The starting design is an antibody Fv that sits against a helix of the biopolymer transporter ExbD from Candidatus Desantisbacteria, with the heavy chain making most of the contact. All structures and binding effects described here are inferred by computation, not measured.

Target sequence: MITAPLMMQPIMEVKLPKAVTVEGEEKENITVTIAMNGKIAVNEKEVTWGNFPAELTERIKRSTDKFVIIRADENASHGEMLKVMRIARDAGAKKQTIATEQKTK

Starting design: VH: QVQLVQSGAEVKKPGASVKVSCKGSGYTIINDVIHWVRQAPGQRLEWIGEILVVFALPRYNQKFKGRVTLTVDISASTAYMELSSLRSEDTAVYYCARTTMTNLNMDIWGQGTLVTVSS VL: DVVMTQSPLSLPVTPGEPASISCRSSQSLLSAEGDYSLNWYLQKPGQSPQLLIYGASNRFSGVPDRFSGSGSGTDFTLKISRVEAEDVGVYYCMQHLFSPYTFGQGTKVEIK

Numbering is sequential along each chain and follows no antibody scheme. Heavy-chain V33, E50, L52 and L57 surround target H78, while heavy-chain F55 reaches from the helix to the target's Q96–I98 strand. In CDR-H3, heavy-chain M101 and L104 lie along the helix between target G79 and R86. Light-chain A32 and E33 meet target G38 and W49. This is the first working design, and each mutant is built on and compared with the working design of the moment.

The first mutant is heavy-chain V33H+T100A. V33 rests against target H78 and L82, and T100 grazes target L82. The mutant ranks far worse and is dropped. No reliable binding arrangement is predicted, so its contacts cannot be read. A larger, polar histidine may fit poorly in the valine's space, but the two changes are not separated.

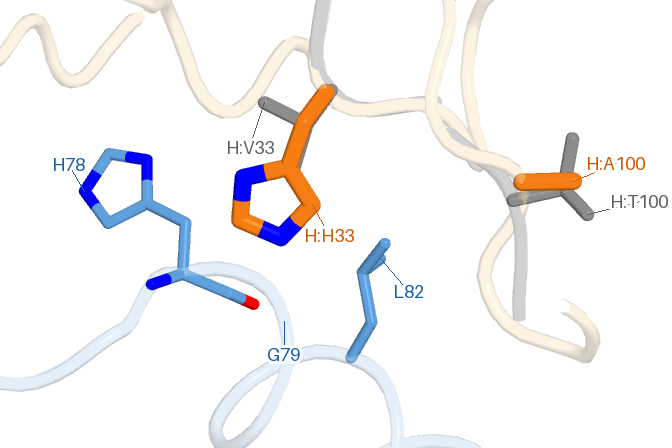
Heavy-chain V33H+T100A is laid onto the earlier design's pose near target H78, G79 and L82, with old side chains gray, new ones orange and target residues blue. The close-ups each come from a single predicted structure, whose polar contacts are dashed; a bond that most other predictions lack is treated as absent in the text.

Heavy-chain R59Q replaces an arginine that hydrogen-bonds to the backbone of target E74 and A76 and leans on target N75, A76 and H78. The change is predicted to be harmless but is not adopted. Glutamine keeps both hydrogen bonds without the packing, which suggests that a positive charge is dispensable here.

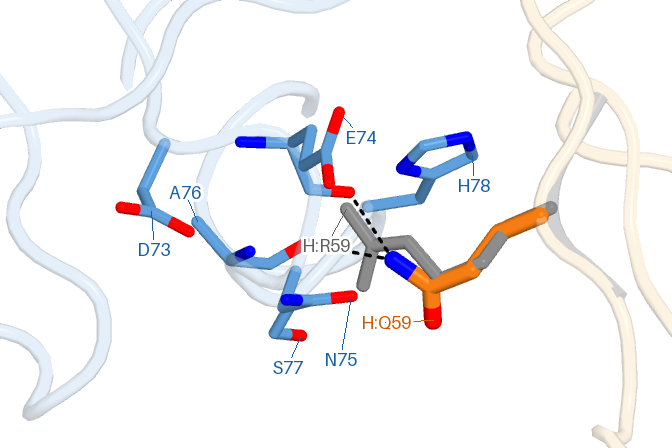
Heavy-chain R59Q is shown beside target D73 through H78.

In heavy-chain I51L+F55M, the isoleucine only skims target H78, whereas the phenylalanine covers target M85, Q96, T97 and I98. This pair ranks worse and is set aside. L51 has no steady target contact, and M55 retains only target I98. A flexible methionine probably covers this patch less well than a flat ring, though I51L may contribute.

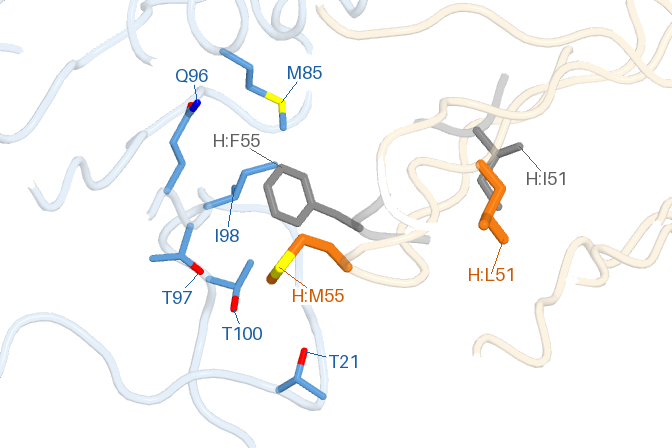
Heavy-chain I51L+F55M is shown with target residues including M85, Q96, T97 and I98.

Heavy-chain T102E + light-chain D35E alters a threonine that brushes target R86 and an aspartate with no lasting target contact. The combination is expected to enhance affinity and becomes the working design. Heavy-chain E102 forms a salt bridge with target R89, while light-chain E35 still makes no steady contact. Pairing an acid with the helix's basic end is the likeliest explanation, although neither change is tested alone.

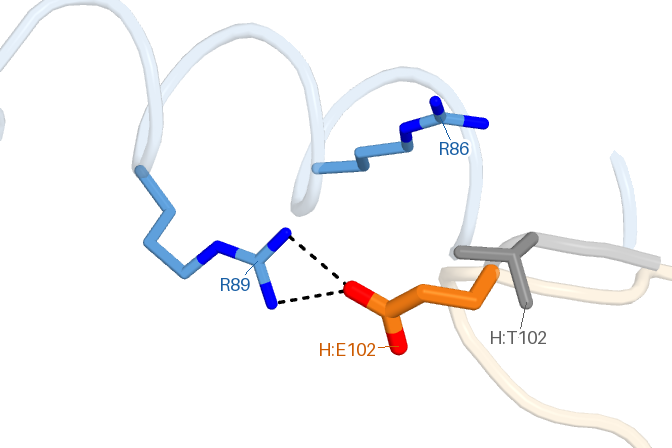
Heavy-chain T102E is shown with target R86 and R89.

Light-chain E33S removes a glutamate that lies against target W49 and K83, forming a salt bridge with the lysine but also approaching the like charge of target E80. The ranking hardly moves, and the working design stands. Serine keeps the contact with target W49. Losing an attraction and a repulsion together may roughly cancel.

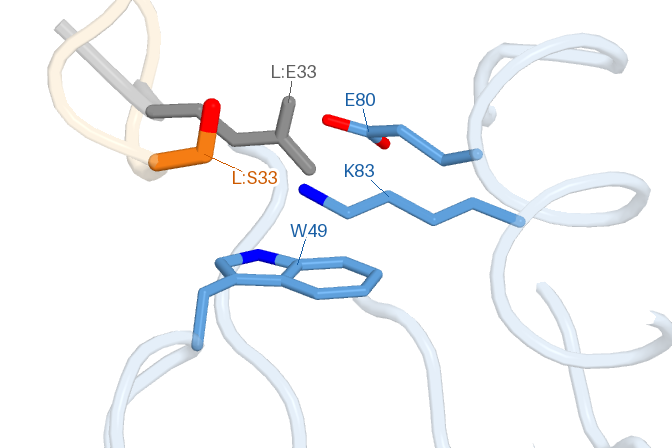
Light-chain E33S is shown with target W49, E80 and K83.

Heavy-chain L52V+F55W+L57D+T100N mainly alters CDR-H2. L52 contacts target H78, M81, L82 and M85; F55 contacts target M85, T97 and I98; L57 contacts target P17 and M81; and T100 grazes target L82. The set is predicted to be harmful and is discarded. V52 reaches only target H78, and W55 sits against target M81 and I98. Heavy-chain D57 and E50 gain hydrogen bonds to target H78, which apparently do not make up for the lost hydrophobic contact.

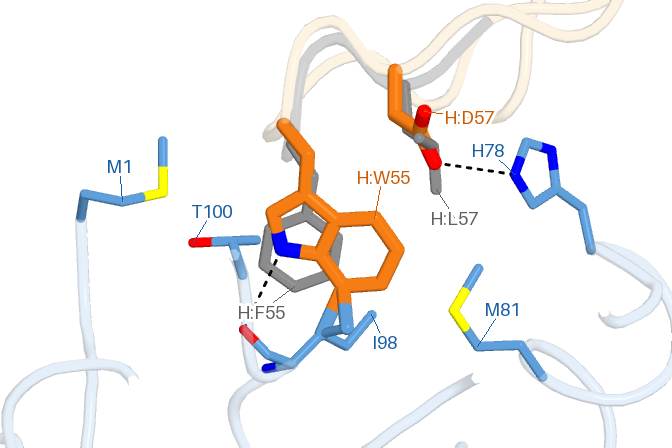
Heavy-chain F55W and L57D are shown near target H78, M81 and I98, with the old binder laid onto the new pose.

The next mutant is heavy-chain T100S+M101E + light-chain A32S+S99A. Heavy-chain M101 lies across target L82, M85 and R86, and its neighbor T100 skims target L82. Light-chain A32 brushes target N37 and G38, while light-chain S99 has no steady contact. The mutant ranks about the same and is not kept. Heavy-chain E101 loses target M85 but takes over the salt bridge to target R89 from heavy-chain E102, and light-chain S32 hydrogen-bonds to the backbone of target G38. The salt bridge simply moves, which may explain the lack of gain.

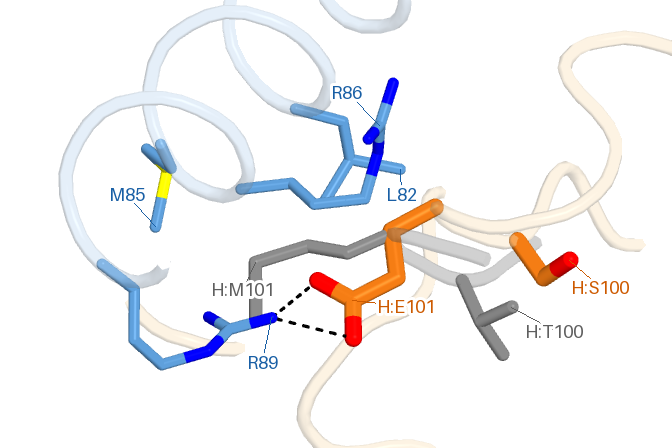
Heavy-chain T100S and M101E are shown with target L82, M85, R86 and R89.

In heavy-chain N31D+T100S + light-chain E33S+S37L, both heavy-chain positions lightly touch target L82. Light-chain E33 sits by target W49, E80 and K83, and light-chain S37 has no persistent contact. The mutant ranks better, and all four changes enter the working design. Light-chain S33 keeps only target W49, and the other changed positions gain no contacts. The unchanged heavy-chain T99 now meets target L82, so the loop may settle differently, but the contacts do not clearly explain the result.

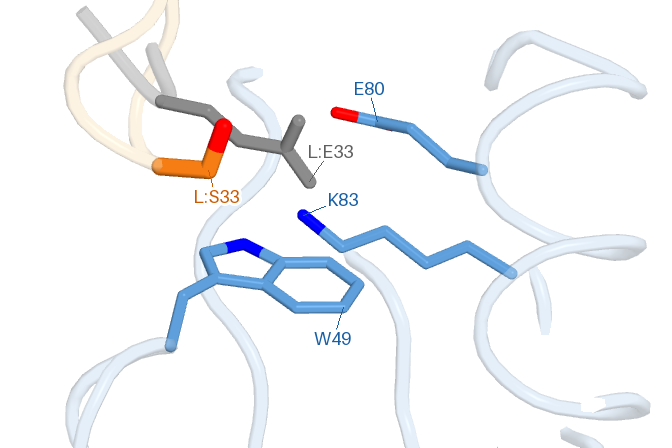
Light-chain E33S is shown beside target W49, E80 and K83.

Light-chain F60Y adds a hydroxyl to a CDR-L2 residue that makes no steady target contact. Its predicted effect is neutral, and phenylalanine stays. Tyrosine does not engage the target either, as befits a position outside the interface.

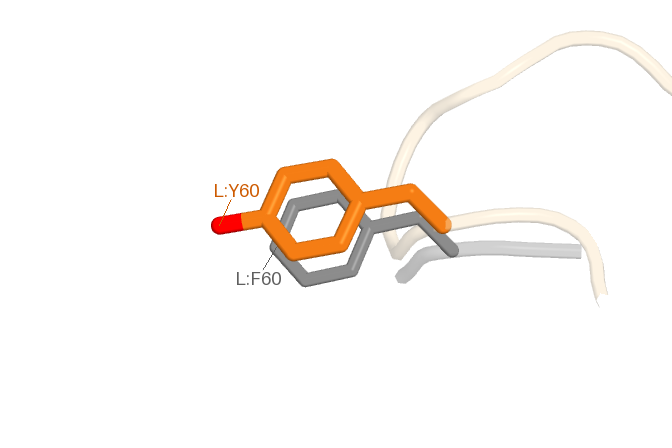
Light-chain F60Y is shown with no target residue close enough to draw.

Heavy-chain L104E + light-chain A32Y replaces a leucine resting on target L82 and K83 and an alanine touching target G38. Affinity is expected to stay about level, and neither change is retained. Heavy-chain E104 keeps target K83 but loses target L82, while light-chain Y32 spans target G38 and K39. A gain at one site may offset a loss at the other.

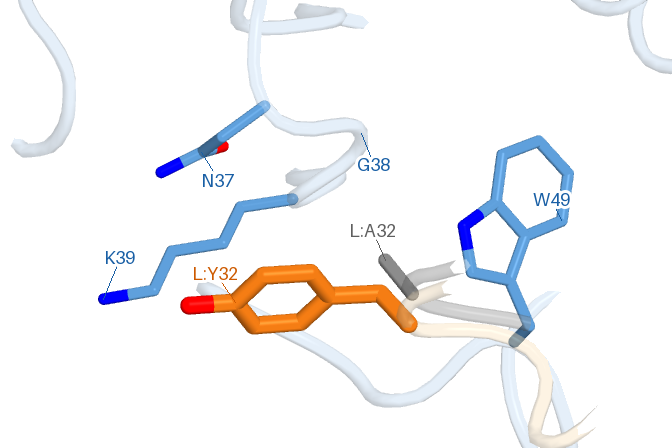
Light-chain A32Y is shown with target N37, G38, K39 and W49.

Next comes heavy-chain M101Q+E102D + light-chain S33E+E35D. Heavy-chain M101 covers target L82, M85 and R86, and its neighbor E102 pairs with target R89. Light-chain S33 touches target W49, and light-chain E35 grazes target K83. These changes are expected to reduce affinity and are rejected. Heavy-chain Q101 loses target M85, and heavy-chain D102 loses the salt bridge. Light-chain E33 regains both its attraction to target K83 and its proximity to target E80. The weakened CDR-H3 contacts are a plausible cause.

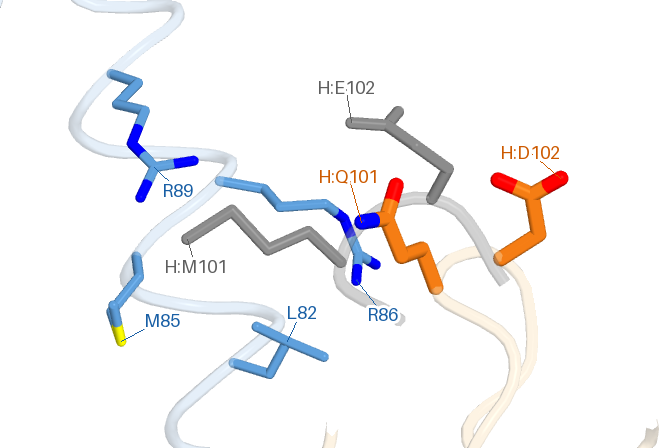
Heavy-chain M101Q and E102D are shown with target L82, M85, R86 and R89.

Heavy-chain E50S+F55L+L57E+R59T changes four CDR-H2 residues. E50, L57 and R59 all contact target H78, with the leucine also touching target P17 and M81 and the arginine bonding to the backbone of target A76. F55 covers target M85 and Q96–I98. The mutant ranks far worse, leaving the working design in place. Heavy-chain S50, E57 and T59 each hydrogen-bond with target H78, but their packing is gone, and heavy-chain L55 reaches only target I98. Polar contacts seem a poor substitute for broad surface coverage.

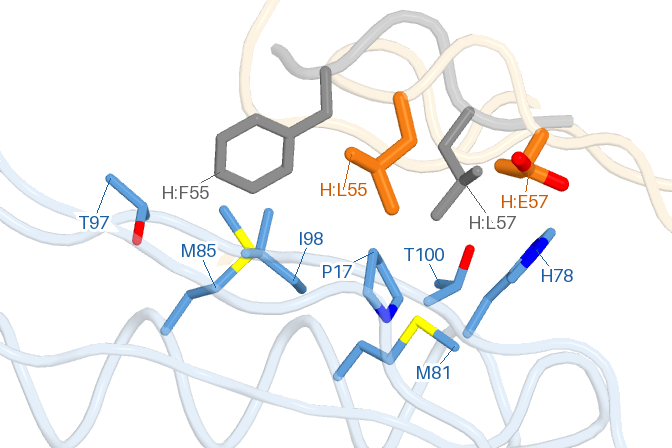
Heavy-chain F55L and L57E are shown with target residues including P17, H78, M81, M85 and I98.

Heavy-chain N105Q lengthens a CDR-H3 side chain that has no stable target contact. The change is predicted to be helpful and joins the working design. Glutamine makes no steady contact either, but heavy-chain E102 gains a backbone hydrogen bond to target R86, and heavy-chain L104 now rests against that arginine. The benefit is probably indirect, through the shape of the loop.

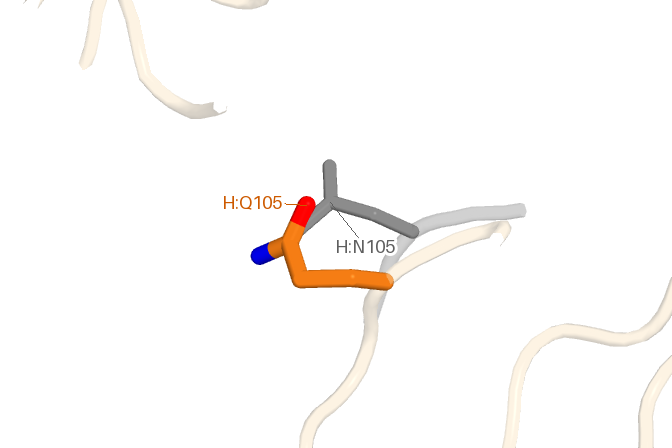
Heavy-chain N105Q is shown with no target residue near enough to include.

In heavy-chain L57T+P58Q+E102D + light-chain S33Y, the leucine contacts target P17, H78 and M81, and the proline skims target H78. The glutamate binds target R86 and R89, and the serine touches target W49. The mutant ranks level with the working design and is not taken forward. Heavy-chain T57 trades packing for a side-chain hydrogen bond to target H78, heavy-chain D102 keeps both arginine interactions, and light-chain Y33 spreads over target W49, E80 and K83. The added contacts may balance those lost with the leucine.

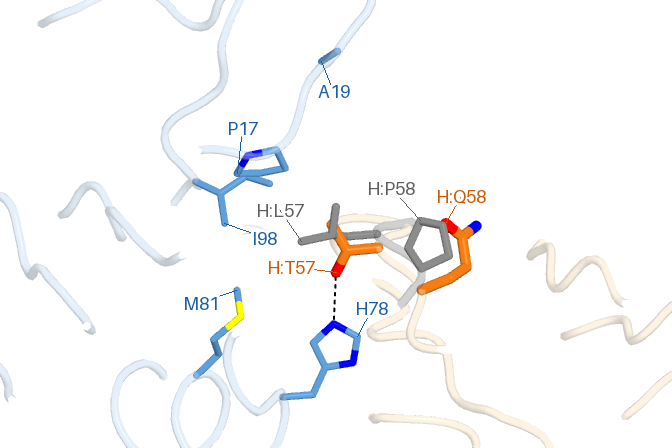
Heavy-chain L57T and P58Q are shown with target P17, A19, H78, M81 and I98.

Heavy-chain M101E+E102D+L104I + light-chain S33E replaces a methionine on target L82, M85 and R86, a glutamate bonded to target R86 and R89, a leucine on target L82, K83 and R86, and a serine on target W49. The result ranks worse and is not kept. Heavy-chain E101 pairs with target R89, but heavy-chain D102 and I104 lose steady contact. Light-chain E33 again lies near both target E80 and K83. Since a bridge to target R89 survives, reduced packing along the helix is the more likely cause.

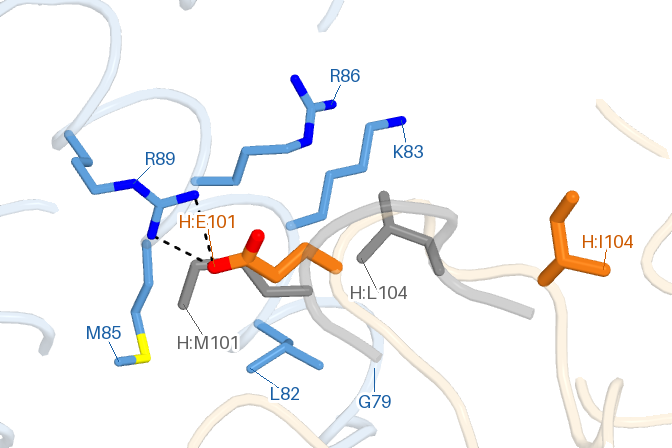
Heavy-chain M101E and L104I are shown with target G79, L82, K83, M85, R86 and R89.

The best design overall carries heavy-chain N31D+T100S+T102E+N105Q + light-chain E33S+D35E+S37L. It ranks far better than the starting design, and its interface is predicted with confidence.

Final design: VH: QVQLVQSGAEVKKPGASVKVSCKGSGYTIIDDVIHWVRQAPGQRLEWIGEILVVFALPRYNQKFKGRVTLTVDISASTAYMELSSLRSEDTAVYYCARTSMENLQMDIWGQGTLVTVSS VL: DVVMTQSPLSLPVTPGEPASISCRSSQSLLSASGEYLLNWYLQKPGQSPQLLIYGASNRFSGVPDRFSGSGSGTDFTLKISRVEAEDVGVYYCMQHLFSPYTFGQGTKVEIK

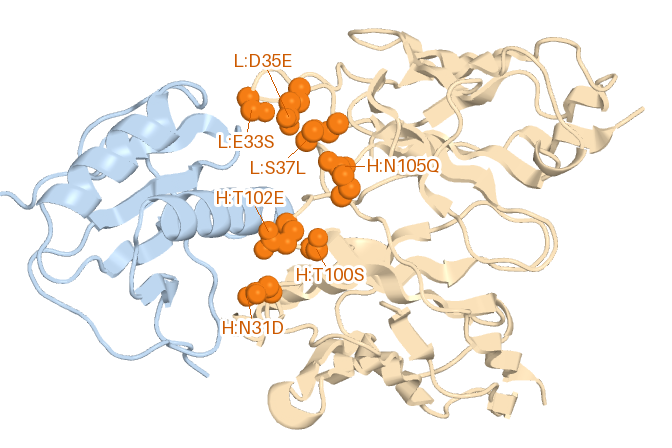
The whole final complex is shown with the target pale blue, the binder pale orange and the side chains that differ from the start as orange spheres.

For this target, the predictions favor hydrophobic coverage of the helix face formed by H78, M81, L82 and M85. Heavy-chain V33, L52, L57, M101 and L104 supply it, and heavy-chain F55 extends it to the neighboring strand. Every mutant replacing that phenylalanine ranks worse, although each carries other changes too. Heavy-chain E50 and R59 add hydrogen bonds to the target backbone, and glutamine serves about as well as that arginine.

At the helix's basic end, the predictions favor an acid in CDR-H3 that reaches target R89. Glutamate at heavy-chain 102 does so more consistently than aspartate, and a second acid beside it shows no evident benefit. Glutamine is preferred to asparagine at heavy-chain 105, apparently for its effect on nearby residues. The light-chain edge is more permissive, with a small serine sufficient at position 33. The predictions disfavor the heavy-chain V33H+T100A pair and, more broadly, combinations that strip packing from several CDR-H2 or CDR-H3 positions at once, even when new hydrogen bonds or salt bridges form.